Reading a nanobody interface on 3-isopropylmalate dehydratase

The surface this nanobody covers takes in a strand near the target's N-terminus, a loop carrying an exposed phenylalanine, and a patch of leucines and lysines from later in the chain. The target is 3-isopropylmalate dehydratase from Lutibacter, or possibly one domain of it. All structures and binding effects described here are computed, not measured.

Target sequence: MVKFNKILSTAVPLPIENITTNQIIPAQFLKTSTREGLEKKLFKDWRYHNDGSVNDDFILNKDAYFGKILITGNNFGCGKNHKNAIWAIHDYGFRVVISSSFNNNFKYNSLNNNILPAQISKGFLQTLLKITTSDPKSLILVDFEEQIVTLKDTNQSEKFEIN

Starting nanobody: QVQLQESGGGLVQAGGSLRLSCAVSGSIEGILFMDWYRQAPGKQRELVASLTARGATKYADSVKGRFTITRDNAKNTVYLQMNSLKPEDTAVYYCHAIEGLITPSVDKYDYWGQGTQVTVSS

Predicted structure:
């Protein structure tokens, strides 16, 4: 179960559908027993070019985007071997992932590892993705007790599901 | 809790420069971004400059190229360097911080200094 009641933060929008566990971290790290350093592997193949240089086009490498909330396209966390991917997400600094759908095993493992998988409607997801992309300072309030995601600037809100 | 203390305001002739300082104390680690706002008499408070925790900056169109926001992490201080000042820049300038919060509750996240007066004479 997650260990927080509320988070107020900016968010990183990653509008990619069907993100797999081997995209979250490279496949060779999905089954290791070592948690230390996994945060450095988060989205490694997208954050870096093959020669090891930084991919400036990837959103995590842009200074404007930051915070404890990751907003993604539908079906986040598909594939197998979720635990190490979730550790990478958590230890990188995220606490909430917002999507319109999640892989069921990803959702279960996230909740047990202090990551909140907040499932919202496709319409509200597109609103959040658009606004956070255009204004990275947008504040989002995630209330776990009431199960509400609120965009602070407009007070638009929606209940989220966690199963 | 975050506390903000502005300094460096005053009277300056048009074309001159001032540097405002905002000393930050208290719970500094959770700050997501810091801003400078200003408010002229009878007008609404407006954003002048913004600096994120990752160092990204943004400026109001009216001050681009003249004002620079910077941070000195060793002194926990944010600065607004104000060059080529105009009478239209006359206002009370406020330091502003947004603190990201995580459990136990979201009580206060929006912190303001008391303001420092800047007066630009012709």
């Amino acid at each position: 179960m997650v260990k927080f009641n509320k988070i107020l933060s900016t968010a990183v929008p990653l509008p990619i559908e069907n993100i797999t566990t081997n995209q979250i971290i490279p496949a060779q790290f999905l089954k290791t027993s070592t948690r230390e350093g996994l945060e450095k592997k988060l989205f490694k193949d997208w954050r870096y070019h093959n020669d090891g240089s930084v991919n400036d086009d990837f959103i995590l490498n842009k200074d404007a985007y930051f915070g404890k909330i990751l907003i993604t396209g539908n079906n986040f966390g598909c594939g197998k071997n979720h635990k190490n991917a979730i550790w990478a997400i958590h230890d990188y600094g995220f606490r909430v992932v917002i999507s319109s759908s999640f892989n069921n095993n990803f959702k279960y493992n996230s909740l047990n590892n202090n990551i909140l998988p907040a499932q919202i409607s496709k319409g509200f997801l597109q609103t959040l993705l658009k606004i956070t992309t255009s204004d990275p300072k947008s504040l989002i309030l995630v209330d776990f007790e009431e199960q509400i995601v609120t965009l602070k600037d407009t007070n638009q809100s929606e209940k989220f599901e966690i199963n | 809790q975050v506390q903000l203390q502005e300094s460096g305001g005053g009277l300056v002739q048009a074309g001159g420069s001032l540097r405002l300082s905002c000393a930050v104390s208290g719970s500094i680690e959770g700050i997501l971004f810091m801003d400078w706002y200003r408010q002229a008499p009878g007008k609404q408070r407006e954003l002048v400059a913004s600096l994120t925790a990752r160092g990204a900056t943004k400026y109001a169109d009216s001050v681009k190229g003249r004002f620079t926001i910077t941070r000195d992490n060793a002194k926990n201080t944010v600065y607004l360097q104000m060059n080529s000042l105009k009478p239209e820049d006359t206002a009370v300038y406020y330091c502003h911080a947004i603190e990201g919060l995580i459990t136990p509750s979201v009580d206060k996240y929006d912190y303001w200094g008391q303001g420092t007066q800047v007066t630009v004479s012709s």

Numbering runs sequentially along each chain, with no antibody scheme. At the start, the binder's CDR3 runs along the target strand at Lys6 to Leu8, CDR2 covers the loop from Leu60 to Phe66, and CDR1 reaches from Phe66 to Lys137. Each step edits the binder and is compared with the parent, the best design so far.

1. Ala56→Gln + Pro104→Ala + Tyr109→Phe: the predicted effect is strongly unfavorable for binding. In the parent, CDR2's Ala56 sits against the target's Asp63 and Ala64. In CDR3, Pro104 grazes the target's Asn5, and Tyr109 lies on its Leu8, Leu139 and Lys152. The variant cannot be placed reliably, so added bulk, a looser loop and a missing hydroxyl all remain possible causes. The parent stays.

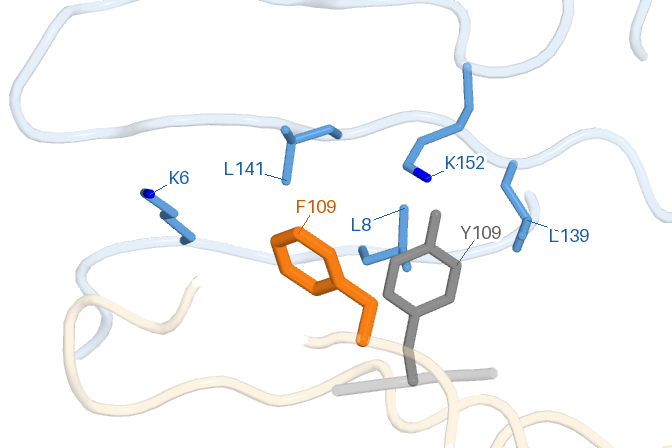
Tyr109→Phe near the target's Leu8, Leu139 and Lys152, with the old side chain gray, the new one orange and target residues blue, as in all close-ups. Dashes in these pictures mark polar contacts in a single prediction; the text goes by what most predictions agree on, which may be fewer bonds.

2. Leu32→Ile is expected to lower affinity for the target. This CDR1 leucine rests on the target's Ser9 and Phe66, whereas isoleucine only brushes Thr10, Phe66 and Leu139. The binder's Val106 also leaves the target's Lys6. The two side chains are equally large and similarly hydrophobic, so shape is the likely issue, with isoleucine branching closer to the backbone. We keep leucine.

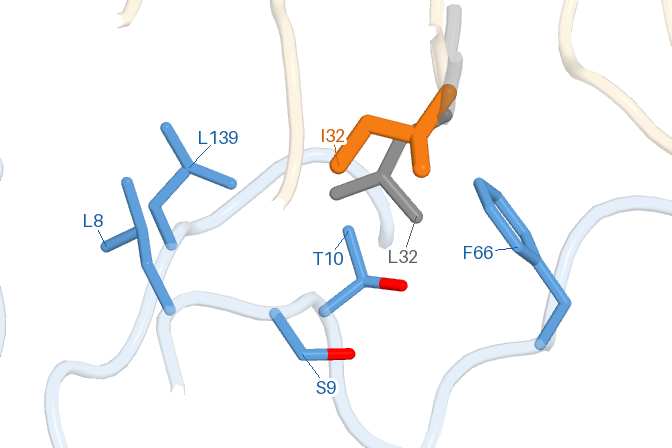
Leu32→Ile with the target's Ser9, Thr10, Phe66 and Leu139.

3. Bottom line on Leu32→Phe + Thr52→Val + Thr103→Ser: much poorer predicted binding. The parent's Leu32 and CDR2's Thr52 both lean on the target's Phe66, while Thr103 in CDR3 pairs its backbone with the target's Lys6. The edits add a ring, remove a hydroxyl and remove a methyl, respectively. With no dependable model of the complex, I cannot separate their effects, and all are dropped.

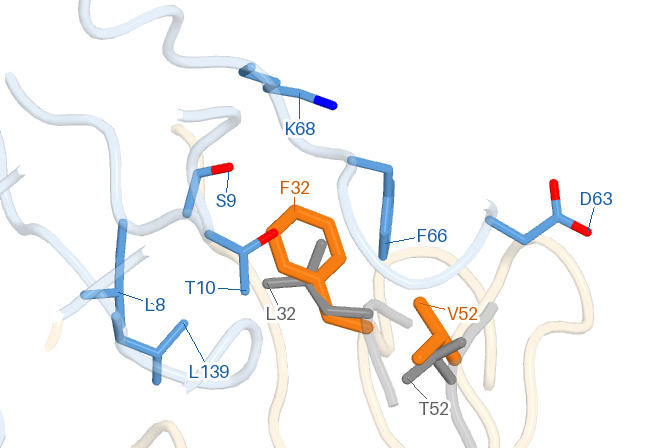
Leu32→Phe and Thr52→Val near the target's Ser9, Asp63 and Phe66.

4. Leu32→Gln, taken alone, is predicted to be strongly unfavorable for binding. An amide replaces the hydrocarbon tip that lay against the target's Ser9 and Phe66, and no convincing bound arrangement emerges. Together with the isoleucine result, this suggests a site sensitive to both polarity and shape. The parent is unchanged.

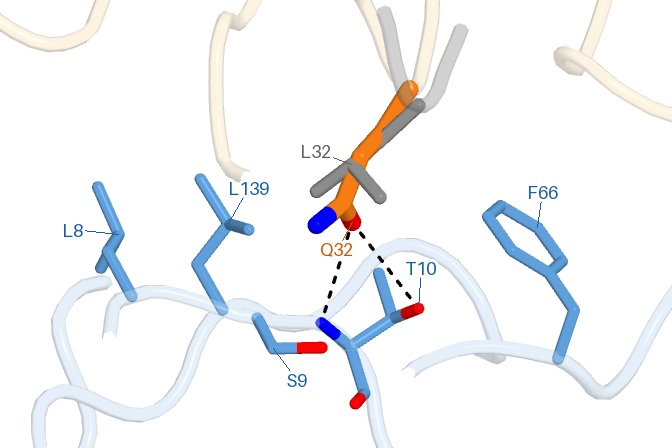
Leu32→Gln beside the target's Ser9, Thr10 and Phe66.

5. Phe33→Thr in CDR1 is expected to weaken binding. The ring lay against the target's Lys137, and the smaller threonine touches Phe66 instead. Other contacts shift too. The binder's Arg54 gains a hydrogen bond to the target's Phe66 backbone but loses those to Leu60 and Lys62, along with its packing on Asp63. In CDR3, Gly100 picks up a backbone bond to the target's Leu8, and Leu101 reaches its Phe4. These gains apparently fall short of the losses, and phenylalanine stays.

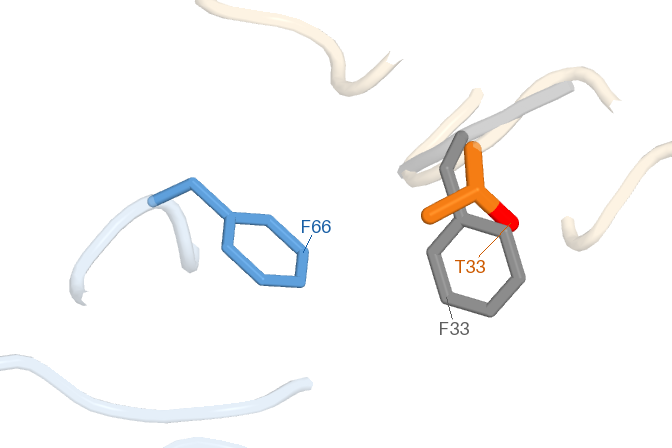
Phe33→Thr with the target's Phe66, the old binder laid onto the new pose.

6. The verdict on Gly100→Lys + Leu101→Phe + Thr103→Gln, all in CDR3, is much poorer predicted binding. The backbone bonds to the target's Leu8 and Lys6 survive. Phe101 lies against Leu8, and Gln103 adds a hydrogen bond to the target's Lys3 backbone and contacts with Phe4 and Asn5. However, where glycine merely grazed Leu8, Lys100 presses a positive charge against the target's Lys68, and the binder's Val106 loses touch with Lys6. Repulsion is a plausible cause, though it is not isolated here. None of the edits is kept.

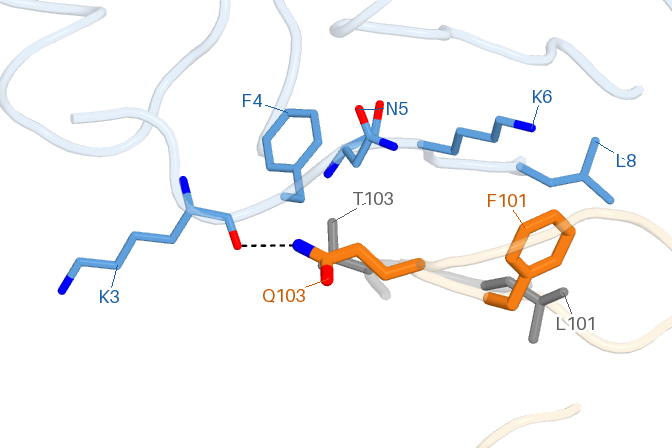
Thr103→Gln and Leu101→Phe along the target's Lys3, Phe4, Asn5, Lys6 and Leu8.

7. For Leu32→Phe + Phe33→Leu + Leu101→Ile, the computed effect is strongly unfavorable. These edits preserve hydrophobicity but reshape the CDR1 residues on the target's Ser9, Phe66 and Lys137, and the CDR3 residue paired with its Leu8. No trustworthy placement results. Hydrophobicity alone seems insufficient, but I cannot say which edit is responsible. The parent stands.

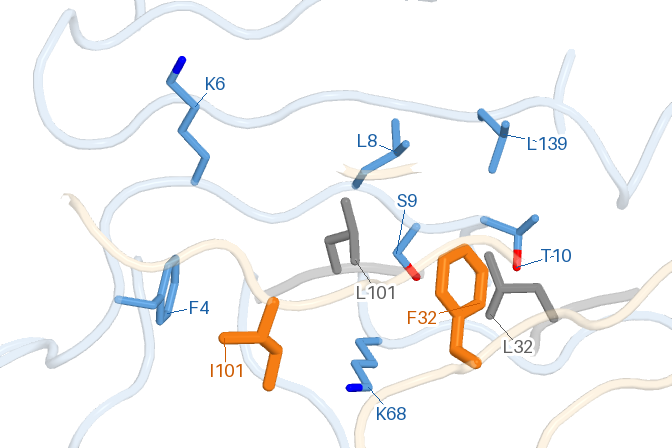
Leu32→Phe and Leu101→Ile near the target's Leu8, Ser9 and Thr10.

8. Leu32→Tyr + Arg54→Met + Thr103→Trp is expected to lower affinity sharply. In the parent, CDR2's Arg54 hydrogen-bonds to the target backbone at Leu60, Lys62 and Tyr65, lies against Phe66 and forms a salt bridge with Asp63. Methionine cannot reproduce that polar network, and the other edits put large rings by the target's Ser9 and Lys6. Any of these could explain why the bound position becomes uncertain. We stay with the parent.

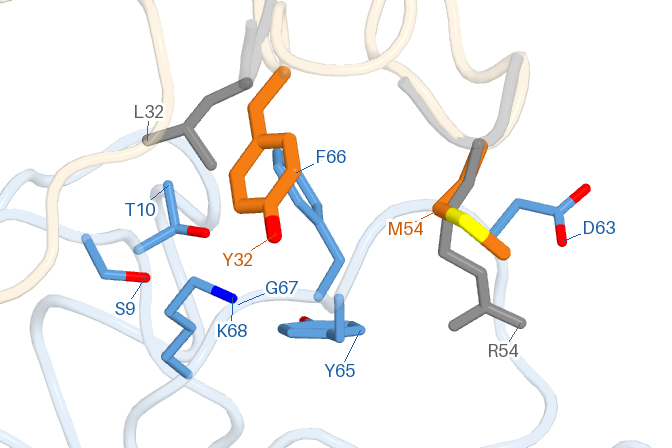
Arg54→Met and Leu32→Tyr near the target's Ser9, Asp63, Tyr65 and Phe66, the variant laid onto the earlier design's pose.

9. Bottom line on Thr52→Asn + Ile98→Val + Asp110→Lys: greatly improved predicted binding. Asn52 keeps threonine's contact with the target's Phe66 and adds a hydrogen bond to the Asp63 backbone, plausibly because its amide reaches farther than the hydroxyl. The binder's Ala53 settles onto Phe66, while its Ala56 leaves the target's Ala64. In CDR3, Val98 touches the target's Leu139 as isoleucine did, and position 110 has no lasting contact with either charge. The new bond is suggestive, but this step cannot apportion credit. All three edits enter the new parent.

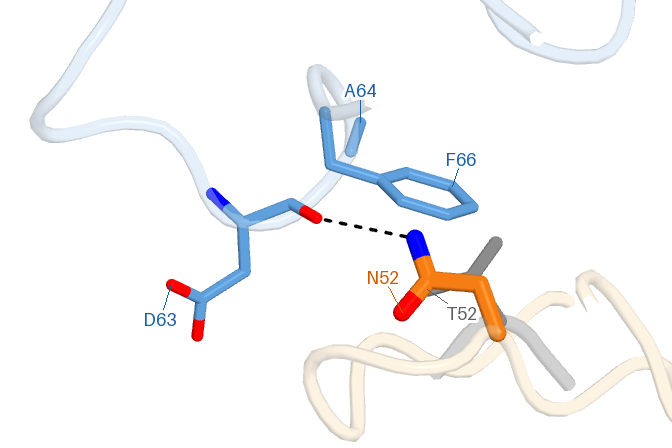
Thr52→Asn with the target's Asp63, Ala64 and Phe66.

10. Leu32→Glu comes out strongly unfavorable for predicted binding. Glutamate still touches the target's Phe66 and even hydrogen-bonds to Thr10, while the binder's Ala56 and Ile102 gain contacts with the target's Ala64 and Ile7. But the binder's Arg54 loses its bonds to the Leu60 and Lys62 backbone. The new hydrogen bond probably cannot repay the cost of stripping water from a charge in leucine's place. Leucine remains.

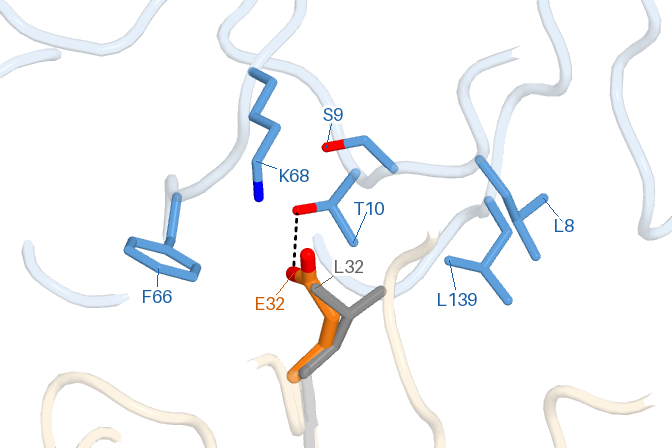
Leu32→Glu among the target's Ser9, Thr10 and Phe66.

11. Pro104→Asp in CDR3 is expected to raise affinity for the target. Proline only skimmed the target's Asn5 and Lys6. Aspartate lies against Lys3, hydrogen-bonds to Asn5 and bonds to Lys6 through its own backbone, and the binder's Thr103 gains a backbone pairing with Asn5. Replacing proline frees a backbone NH, and an acid should suit this lysine-rich stretch, so both may help. This becomes the parent.

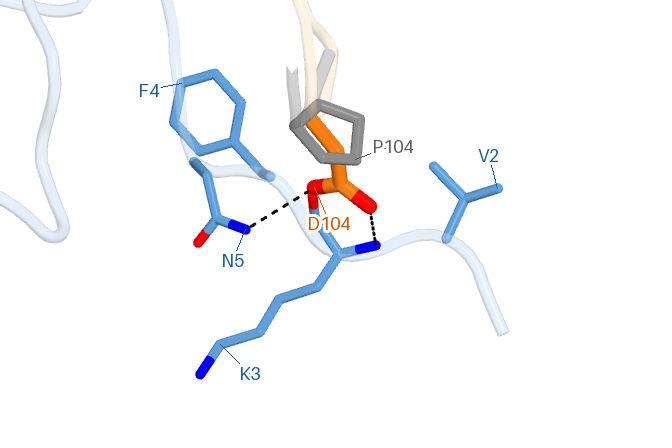
Pro104→Asp beside the target's Lys3, Phe4 and Asn5.

12. The upshot of Phe33→Val is poorer predicted binding. In this parent, the ring spans the target's Thr10, Phe66 and Lys137, and valine keeps only the latter two. The binder's Ala53 also comes off Phe66, and Asp104 loses its backbone bond to the target's Lys6. As with threonine, a small branched side chain seems unable to stand in for the ring, so we keep phenylalanine.

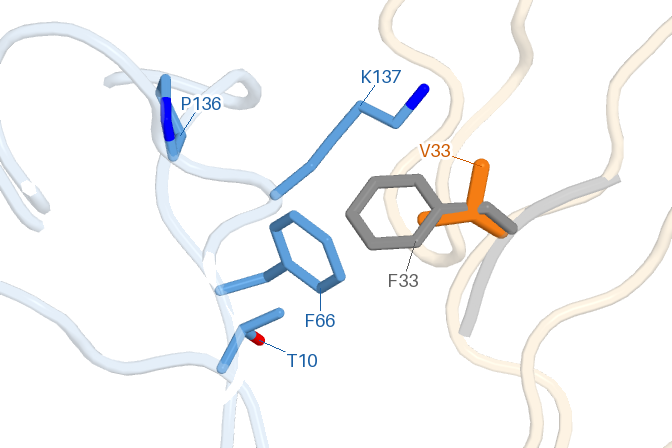
Phe33→Val with the target's Thr10, Phe66 and Lys137.

13. Leu32→Lys + Asp104→Glu + Tyr109→Lys: the modelled effect is strongly unfavorable for binding. Lysines replace the residues resting on the target's Phe66 and on its Leu8, Leu139 and Lys152, while the acid next to its Asn5 grows longer. Positive charges look ill suited to those hydrophobic, lysine-bordered patches, but the variant finds no clear binding position to support that reading. The parent is retained.

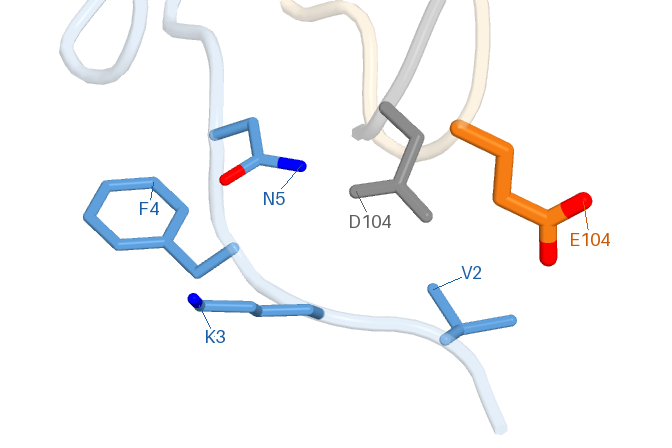
Asp104→Glu near the target's Lys3, Phe4 and Asn5, the variant laid onto the earlier design's pose.

14. Asn52→Thr is expected to lower affinity. Threonine still touches the target's Phe66, but the bond to the Asp63 backbone disappears. The binder's Phe33 comes away from Thr10 and Phe66, and Ala53 from Phe66, although Ala56 regains the target's Ala64. This reversion isolates one edit from step 9 and indicates that asparagine contributes, perhaps by seating CDR1 and CDR2 together around Phe66. Asn52 stays.

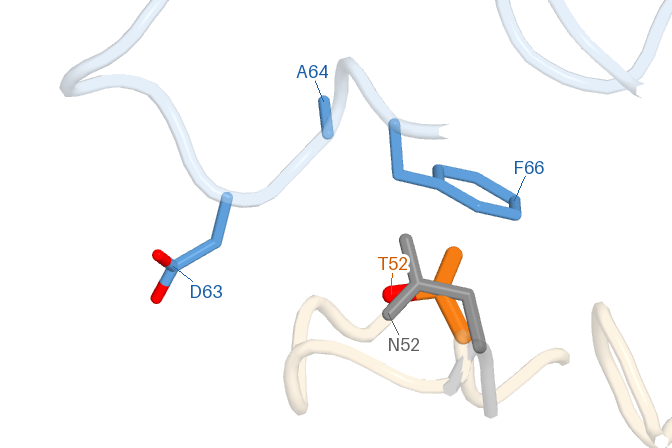
Asn52→Thr with the target's Asp63, Ala64 and Phe66.

15. Bottom line on Asp35→Glu + Val98→Ala + Leu101→His: poorer predicted binding. Glu35 in CDR1 preserves the salt bridge to the target's Lys137, and His101 keeps both the backbone bond and the packing with its Leu8. Ala98, however, no longer reaches the target's Leu139. The binder's Ser50 also loses its hydrogen bond to Lys137, and Phe33 slips off Thr10 and Phe66. The longer acid or the gap left by alanine could be at fault. The edits are discarded.

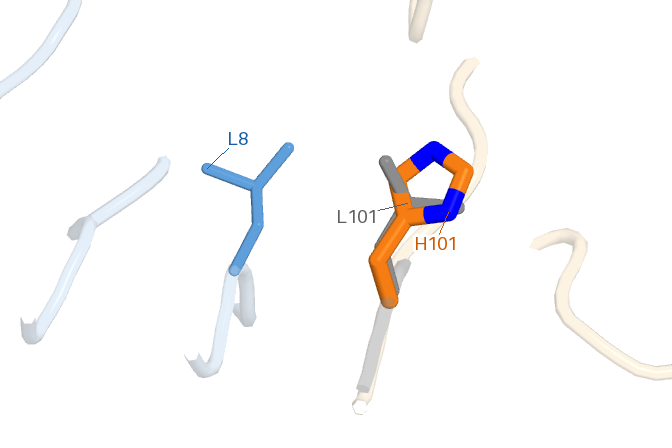
Leu101→His against the target's Leu8.

16. With Asp35→Ile + Val98→Met + Glu99→Tyr, the predicted effect is strongly unfavorable. In CDR3, Met98 maintains contact with the target's Leu139, and Tyr99, like glutamate, hardly meets Leu8. Ile35 gives up the salt bridge to the target's Lys137, and the hydrogen bond from the binder's Ser50 goes too. Leaving that lysine without these partners is the likeliest cause, though the edits are not separated. The parent holds.

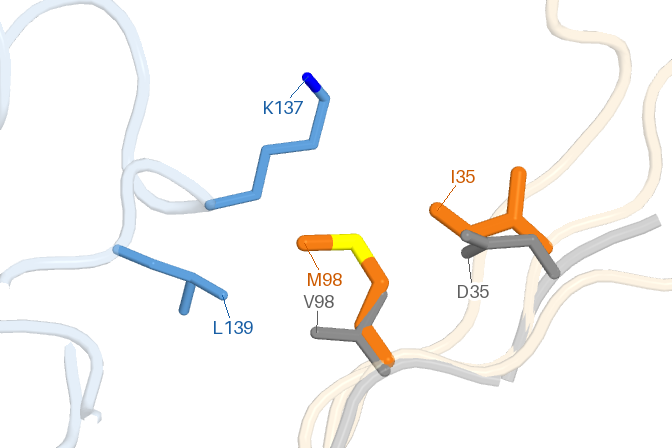
Val98→Met and Asp35→Ile with the target's Lys137 and Leu139.

17. Phe33→Glu is expected to reduce affinity greatly. An acid near the target's Lys137 might seem attractive, yet glutamate makes no stable contact where the ring touched Thr10, Phe66 and Lys137. The binder's Asp35 loses its salt bridge, Ala53 leaves the target's Phe66, and Leu101 no longer presses on its Leu8. I infer that the ring supports the surrounding interface in a way that a charge cannot. Phenylalanine is kept.

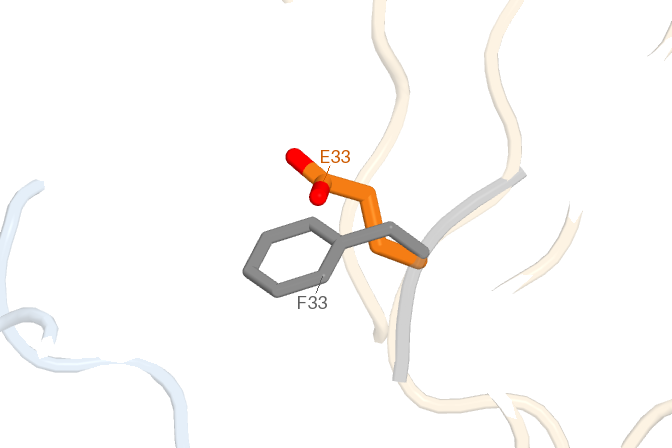
Phe33→Glu, the old binder laid onto the new pose, with no target residue close enough to be drawn.

The best design is the one from step 11, carrying Thr52→Asn + Ile98→Val + Pro104→Asp + Asp110→Lys. It is predicted to bind far better than the starting nanobody, and its interface is modelled with confidence.

Final nanobody: QVQLQESGGGLVQAGGSLRLSCAVSGSIEGILFMDWYRQAPGKQRELVASLNARGATKYADSVKGRFTITRDNAKNTVYLQMNSLKPEDTAVYYCHAVEGLITDSVDKYKYWGQGTQVTVSS

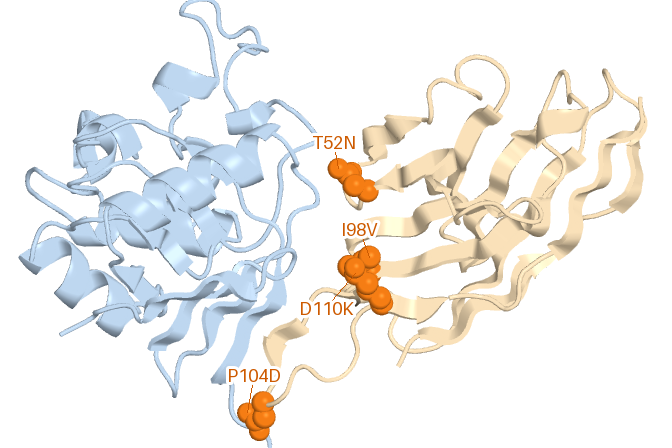
The whole final complex, with the target pale blue, the binder pale orange and the side chains that differ from the start shown as orange spheres.

Around the target's Phe66, the predictions favor closely fitted hydrophobic side chains: leucine at binder position 32 and phenylalanine at 33. On the adjoining loop they favor polar side chains that reach the target's backbone, namely Asn52 and probably Arg54. The target's Lys137 appears to want the binder's Asp35 and Ser50 together, although neither was edited alone.

Along the target's N-terminal strand, the favored arrangement is backbone pairing through binder positions 101 and 103, with aspartate in place of proline at 104. The binder's Val98, Ile102, Val106 and Tyr109 cover the neighboring hydrophobic surface, though their individual worth, like that of Lys110, is untested. The predictions argue against polar or differently branched replacements at 32 and small or acidic ones at 33. More tentatively, they disfavor a positive charge beside the target's Lys68 and removal of the acid facing its Lys137.